# Mutating a minibinder against a nuclease A inhibitor family protein

The surface covered by this 84-residue helical minibinder is a patch of loops and helix, rich in acidic side chains, on a nuclease A inhibitor family protein from Xanthocytophaga. All structures and binding changes described here are computed predictions, not observations.

Target sequence: MNTGENSENSLKQVLLQAAEDLYYPSESDEPFAYFEWDFNGTKPLNEIDVKRFAQQTRQTPVEIQSVDDFFKRVTEVKEWYHEEEIKLVDKFKILKEKIISNLSNVQVYKLGRKEIEAYIVGKTPTGKWAGLSTKLTET

Starting binder: SMKEKILAEMKSDLEEILAILDKLRANDPKDPLAKKYRRLYFKFKATYYDDLENGATEEEMKSALGRLQALKKQVEAHEKKVLN

Predicted starting complex, target first:
């Protein structure tokens, strides 16, 4: 009854610790939040399911992005980077590693325009869909 | 050159502001205004260096320096208020 609950509580703890005080670059300053969707894993996750769980309408625009592409921007080192920027890159590398090592089939769903809800979602070992979300403001 | 003078002044101001932000964080890691200024500082720094990579003009660099000096003034005012 509660065996999957302990594994998913450990997952939440691991992901939130790795995301602590990290902010994905955008005009907004929104932290990462953990989510878990109580979704039967017998079928693949699709855009309609994501919009439903995110409480969005069917007409909400969606962009799907690989986890590699989503993290590319925050894990690249530029020539002008100083110590603080390099520390931040290292933190985002650790976060990406924790996501990929604890979840399978990871994709990023970006819902909306200008004010975007980004869902980094993957499959847990127990067959549920979970991950981290954040809110981005893009102009 | 004028661009070299602006770059030197920008670098100096960036270093001074960061030193103050580090003092503020050491004094109170939860200070919301200090945290806001720290985020603004790094957003500004990233935008400025991106603009330089894309061939920022002297006028654009002067404008950026003015905006940084405005932020510096705000950060110094907060430092005086909470550390004085």
């Amino acid at each position: 009854m509660n065996t999957g609950e302990n594994s998913e509580n450990s997952l939440k703890q691991v992901l939130l610790q790795a995301a602590e005080d990290l902010y994905y670059p955008s005009e907004s300053d929104e932290p990462f939040a953990y989510f878990e969707w109580d979704f039967n894993g017998t079928k693949p996750l699709n855009e309609i399911d994501v919009k439903r769980f995110a409480q969005q309408t069917r007409q909400t625009p969606v962009e799907i992005q690989s986890v590699d592409d989503f993290f590319k921007r925050v894990t690249e080192v530029k020539e002008w980077y100083h110590e603080e920027e390099i520390k931040l890159v290292d933190k985002f590398k650790i976060l990406k590693e924790k996501i990929i090592s604890n979840l399978s089939n990871v994709q990023v769903y970006k819902l909306g325009r200008k004010e975007i809800e980004a869902y980094i979602v993957g499959k847990t070992p127990t067959g549920k869909w979970a991950g981290l979300s954040t809110k981005l403001t893009e102009t | 050159s004028m661009k070299e003078k602006i770059l030197a002044e920008m670098k100096s101001d960036l270093e001074e502001i960061l030193a103050i932000l580090d003092k503020l964080r050491a004094n109170d890691p939860k200070d919301p205004l200090a945290k806001k200024y720290r985020r603004l500082y790094f957003k500004f720094k990233a935008t400025y260096y991106d603009d330089l990579e894309n061939g920022a003009t002297e006028e654009e660099m002067k404008s950026a320096l003015g905006r940084l000096q405005a932020l510096k003034k705000q950060v110094e005012a907060h430092e005086k208020k909470v550390l004085n």

Each step makes a pair of binder mutations in the parent, the best design so far, so neither mutation's effect is isolated.

## Helix 2 and the acidic surface

In step 1, Phe42→Asn and Lys43→Leu render the binder less sticky toward the target in the prediction. In the parent, Phe42 packs against target Glu84 and Glu85, while Lys43 pairs with target Asp29 and hydrogen-bonds to the backbone of Ser26 and Glu27. The variant cannot be placed reliably, so its contacts are unknown.

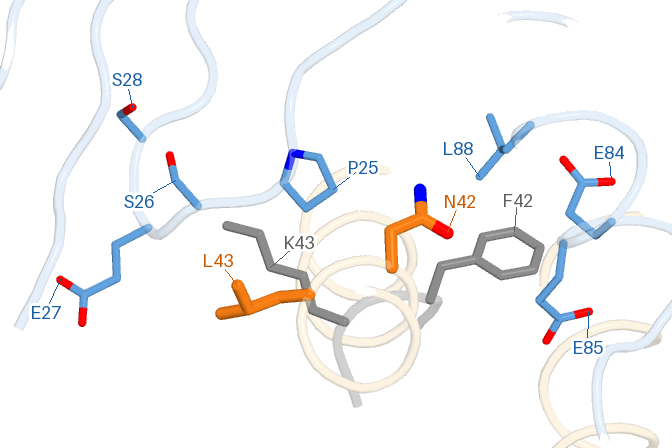
Phe42→Asn and Lys43→Leu near target Ser26, Glu27, Glu84 and Glu85, with old side chains gray, new ones orange and target residues blue. These views use one predicted model apiece and draw its polar contacts as dashes; the text counts only contacts that most of the models share.

The predicted binding outcome for Lys43→Glu with Glu53→Asp, step 2, is a loss. Binder Glu53 only grazes target Lys78 and Trp80. The new pose is uncertain, but an acid at 43 would plausibly repel target Asp29.

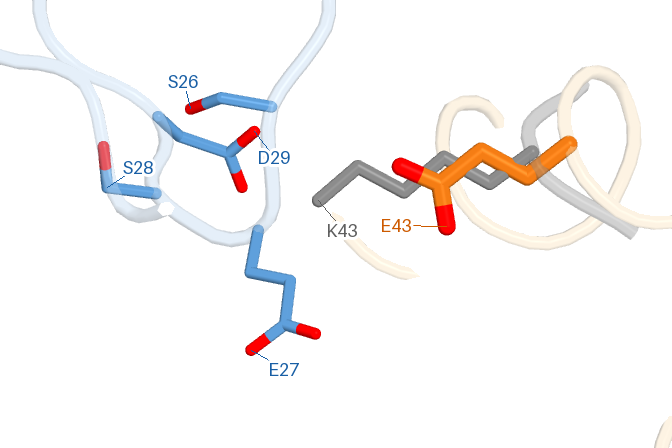
Lys43→Glu laid onto the parent's pose, with target Ser26, Glu27 and Asp29.

For step 3, Arg38→Ala with Arg39→Gln, computed affinity declines. The arginines form salt bridges with target Glu84 and Asp29, respectively, which neutral replacements cannot do. No dependable pose confirms this explanation.

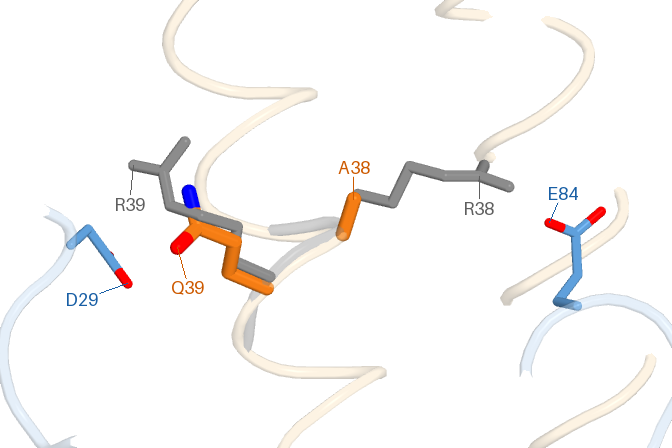
Arg38→Ala and Arg39→Gln laid onto the parent's pose, with target Asp29 and Glu84.

For step 4, Lys43→Arg with Tyr49→Phe, predicted affinity relative to the parent falls. Arginine retains the charge facing target Asp29, and phenylalanine retains a ring where tyrosine meets target Trp80. With the pose unresolved, the cause is unclear.

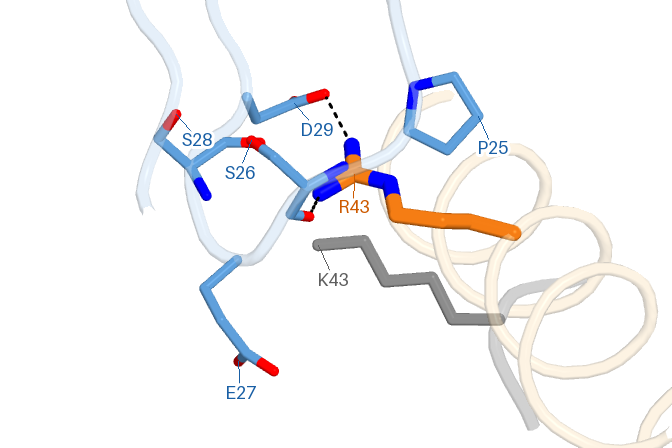
Lys43→Arg beside target Pro25 through Asp29.

## The Trp80 face and outlying positions

In step 5, Tyr49→His and Lys81→Ile are predicted to make the binder stickier, and both carry forward. His49 lies against target Trp80 as tyrosine did, while binder position 81, in helix 3, makes no lasting contact. Binder Arg25 gains a salt bridge to target Glu84, and Lys43 a hydrogen bond to the target's Ser28 backbone. The bridges from binder Lys43 to Asp29 and Asp50 to Lys78 disappear, so the benefit may be indirect.

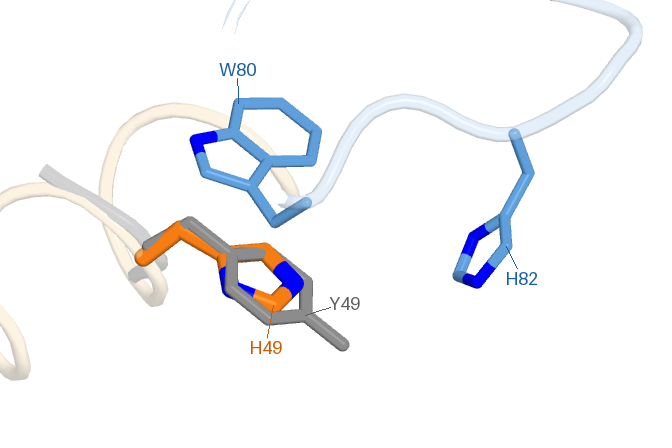
Tyr49→His beside target Trp80 and His82.

Step 6, Lys45→His with His49→Ile, brings a large predicted loss against the new parent. Lys45 packs on target Trp80 and Glu85, hydrogen-bonds to His82 and pairs with Glu85's charge. Histidine is shorter and mostly neutral, and isoleucine offers Trp80 no ring. Either could matter, though the variant's placement is unreliable.

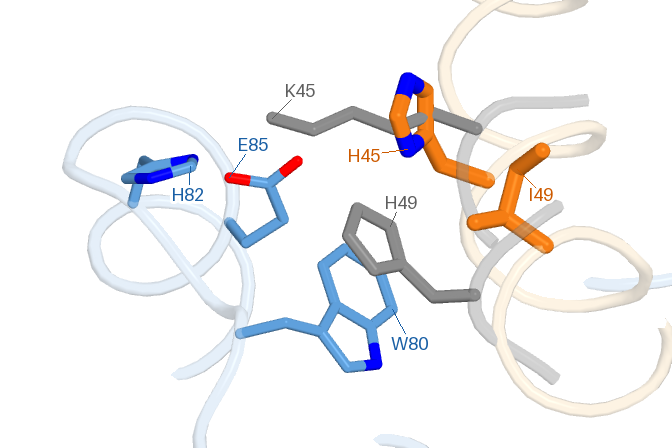
Lys45→His and His49→Ile laid onto the parent's pose, with target Trp80, His82 and Glu85.

For step 7, Asp13→Thr with Asp51→Phe, modelled affinity improves, and the variant becomes the parent. Neither position touches the target consistently before or after, so contacts do not explain the gain. Shedding negative charge may suit an acidic partner.

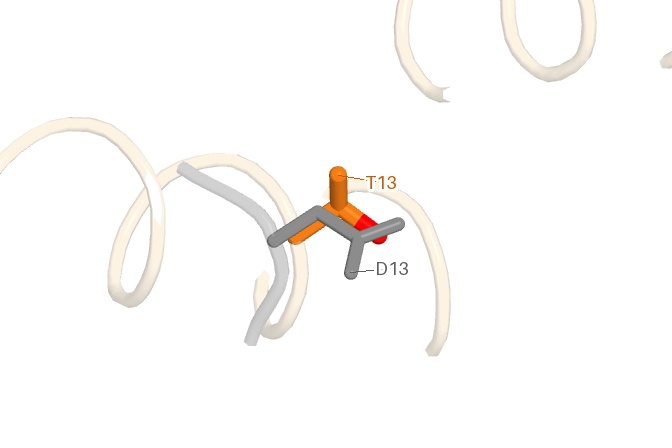
Asp13→Thr, with no target residue close enough to draw.

## Glu84 and the Ser26 loop

For step 8, Phe42→Leu with Lys43→Glu, predicted affinity falls sharply. The variant gives up the ring against target Glu84 and Glu85, and puts an acid where lysine donates hydrogen bonds to the Ser26 and Ser28 backbone. Either change could be costly, but no trustworthy pose emerges.

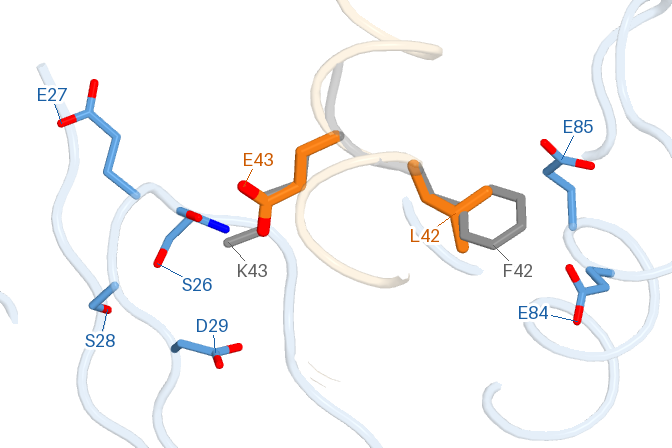
Phe42→Leu and Lys43→Glu laid onto the parent's pose, with target Ser26, Ser28, Glu84 and Glu85.

In step 9, Arg38→Phe and Glu53→Asp leave the modelled binder less sticky. Phe38 makes no stable contact, whereas position 53 brushes target Trp80 with either acid. The missing salt bridge from Arg38 to target Glu84 is the likelier cause.

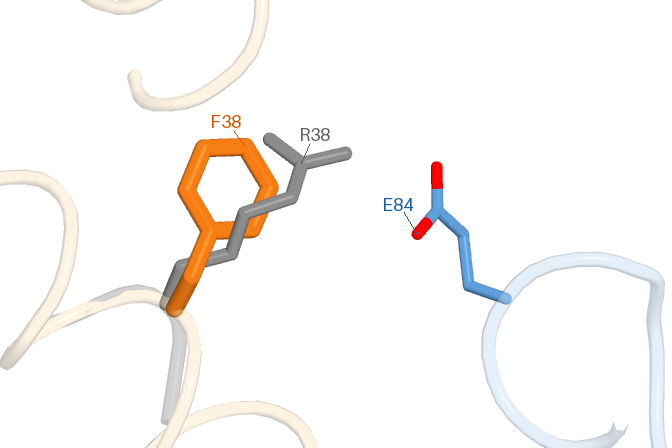
Arg38→Phe near target Glu84.

The computed binding outcome for Arg25→Phe with Lys35→Asn, step 10, is a large loss. In the parent, these binder residues pair with target Glu84 and Asp21, respectively. Neither replacement holds a contact, and Lys43 also releases the target's Ser28 backbone. Charge pairing from helix 1 as well as helix 2 may therefore matter.

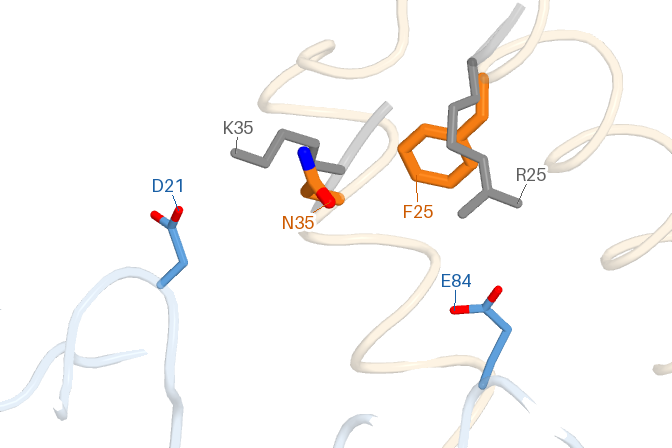
Arg25→Phe and Lys35→Asn with target Asp21 and Glu84.

For step 11, Lys43→Val with Ile81→Glu, predicted affinity improves greatly, and both mutations are kept. Valine trades lysine's backbone hydrogen bonds for packing on target Pro25 and Ser26, while binder position 81 stays out of steady contact. Binder Leu40 and Phe44 now pack on target Glu27, and Glu53 pairs with target Lys78. Binder Lys35 loses Asp21, and Lys45 loses its His82 hydrogen bond and its packing on Glu85. A compact nonpolar side chain may let helix 2 sit closer to the loop.

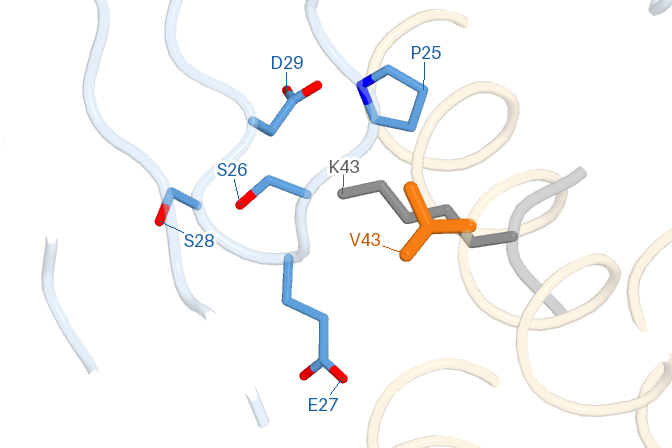
Lys43→Val beside target Pro25 through Asp29.

## Around Glu27 and Trp80

For step 12, Ala46→Glu with Arg67→Thr, computed affinity falls steeply from the new parent. Glu46 keeps alanine's packing on target Trp80, pairs with Lys78, and packs and hydrogen-bonds with Tyr81, but binder Glu53 loses Lys78. In helix 3, Thr67 scarcely reaches target Glu27, which arginine both packs against and pairs with. The added contacts evidently do not compensate.

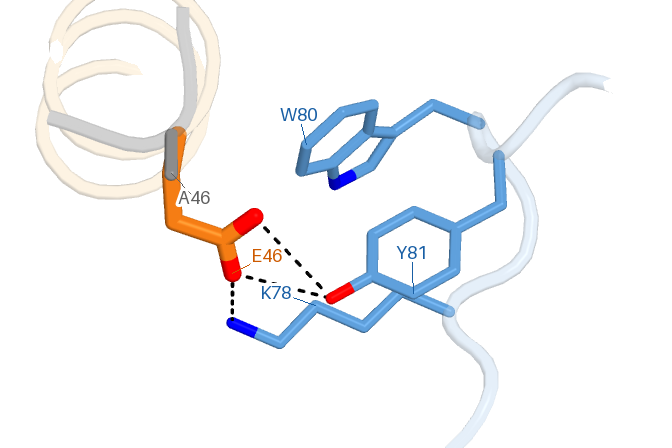
Ala46→Glu with target Lys78, Trp80 and Tyr81.

In step 13, Arg39→Tyr and Val43→Ile are predicted to render the binder far less sticky. Arg39 rests on target Tyr23 and pairs with Asp29. Tyrosine lacks that charge, and isoleucine may crowd target Pro25 and Ser26, although the pose is too uncertain to tell.

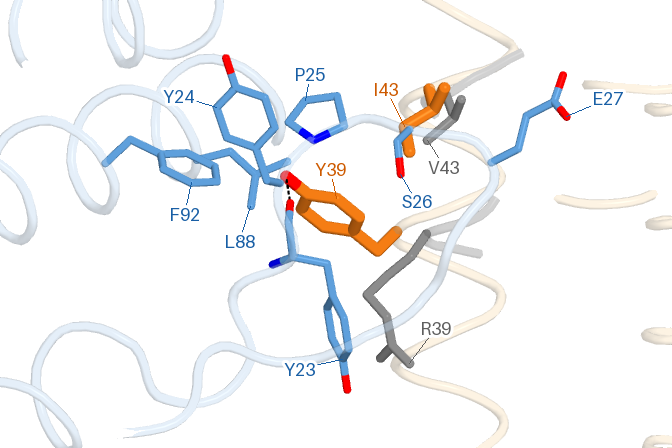
Arg39→Tyr and Val43→Ile near target Tyr23, Pro25 and Ser26.

Step 14, Arg38→Ile with Arg67→Thr, is a large loss in predicted binding. Ile38 no longer engages target Glu84, and Thr67 only skims target Glu27. Neither short, neutral side chain can form arginine's salt bridge, which probably accounts for the result.

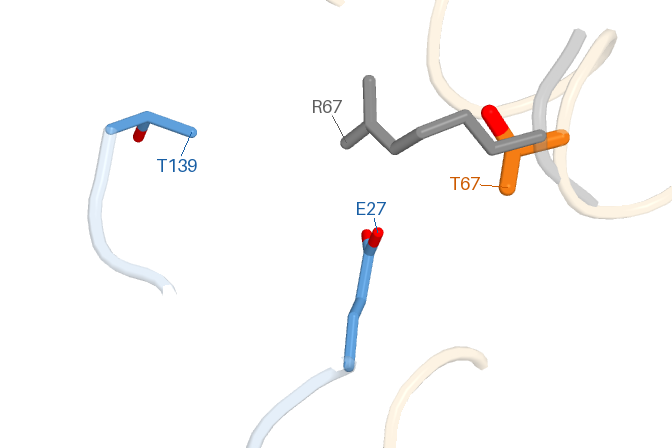
Arg67→Thr near target Glu27 and Thr139.

For step 15, Phe42→Arg with Arg67→Gln, modelled affinity declines markedly. Arg42 exchanges ring packing on target Glu84 and Glu85 for a salt bridge to Glu84 and contact with Leu88. Gln67 hardly meets target Glu27, and binder Phe44 also leaves it. A weaker hold on Glu27 recurs whenever Arg67 is replaced, suggesting that this contact matters.

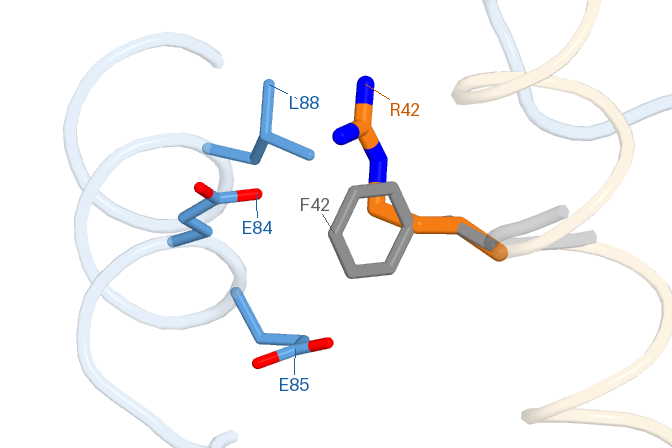
Phe42→Arg with target Glu84, Glu85 and Leu88.

For step 16, Leu40→Asp with Ala46→Arg, predicted affinity falls far below the parent's. Asp40 abandons leucine's packing on target Glu27 and sits near the like charge of Asp29, which binder Lys36 now touches. Arg46 retains target Trp80, reaches Pro25, and hydrogen-bonds to Tyr81 and the Arg73 backbone, but approaches Arg73's positive charge. Repulsion plausibly outweighs the new contacts.

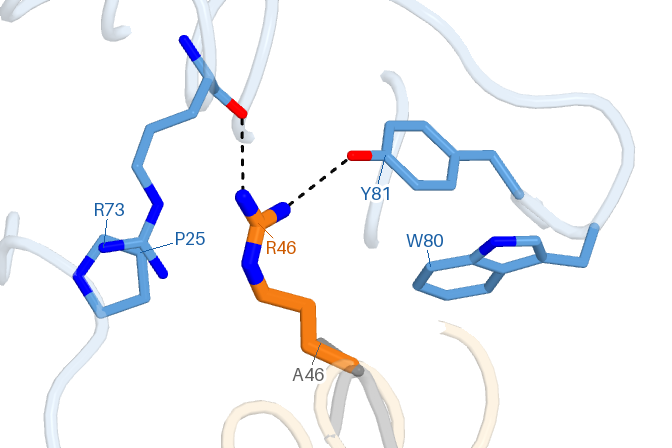
Ala46→Arg with target Pro25, Arg73, Trp80 and Tyr81.

In step 17, Phe44→Asn and Lys45→His make the binder less sticky in the model. Asn44 hydrogen-bonds to target Glu27 instead of packing on it, and His45 keeps target Trp80 but lacks the Glu85 salt bridge. Binder Phe42 shifts from target Glu84 toward Pro25, Trp80 and Tyr81. The lost packing and charge pair may both contribute.

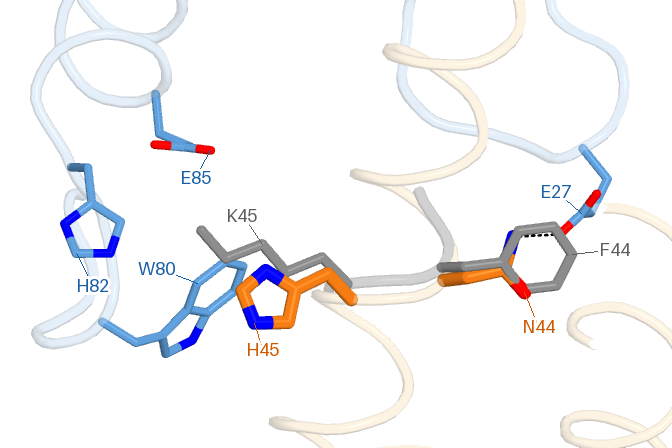
Phe44→Asn and Lys45→His with target Glu27, Trp80, His82 and Glu85.

The predicted binding outcome for Lys36→His with Val43→Asn, step 18, is a large loss. His36 packs and hydrogen-bonds with target Asp29, which lysine only grazes. Asn43 keeps target Pro25 but swaps packing on Ser26 for a backbone hydrogen bond. Binder Lys35 and Lys45 regain target Asp21 and His82, while Phe44 loses Glu27 and Glu53 loses Lys78. This partly reverses the changes of step 11, suggesting that the valine-associated packing is worth more than these polar contacts.

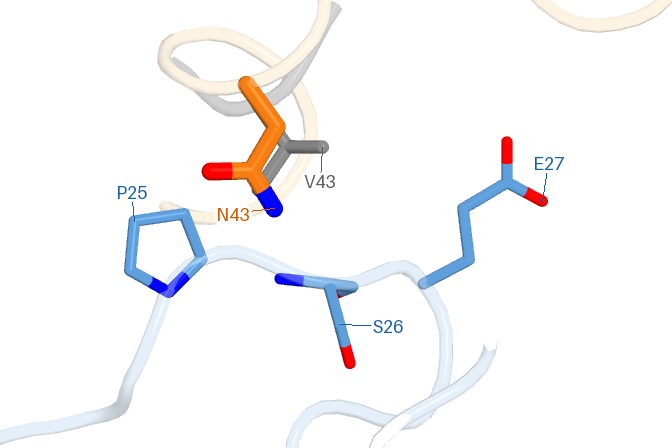
Val43→Asn beside target Pro25, Ser26 and Glu27.

## What the target favors

The best design comes from step 11 and differs from the start by Asp13→Thr, Lys43→Val, Tyr49→His, Asp51→Phe and Lys81→Glu. Its interface is modelled with confidence, and it is predicted to bind far better than the start.

Final binder: SMKEKILAEMKSTLEEILAILDKLRANDPKDPLAKKYRRLYFVFKATYHDFLENGATEEEMKSALGRLQALKKQVEAHEKEVLN

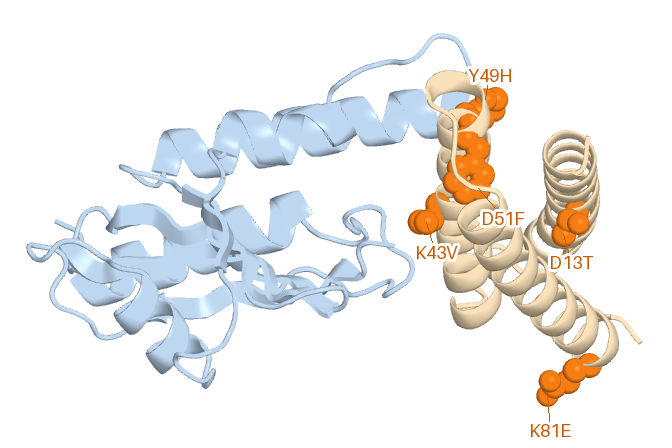
The final complex, with the target pale blue, the binder pale orange and side chains that differ from the start as orange spheres.

The predictions favor long, positive side chains facing the target's acids: binder Arg25 and Arg38 at Glu84, Arg39 at Asp29, Lys45 at Glu85 and Arg67 at Glu27. Binder Glu53 supplies the opposite charge for target Lys78.

Among these charge pairs, the predictions favor close packing. Binder Val43 fits target Pro25 and Ser26, Leu40 and Phe44 cover Glu27, and the Phe42 ring lies on Glu84 and Glu85. Target Trp80 is met by Lys45, a small Ala46 and the His49 ring.

Predicted binding suffers in variants that neutralize the interface arginines, place acids at 40 or 43, put long charged residues at 46, or replace Phe42. Position 43 appears selective, as even variants carrying leucine or isoleucine fare worse. Because mutations come in pairs, these preferences are inferences, and extra polar contacts alone do not ensure a predicted gain.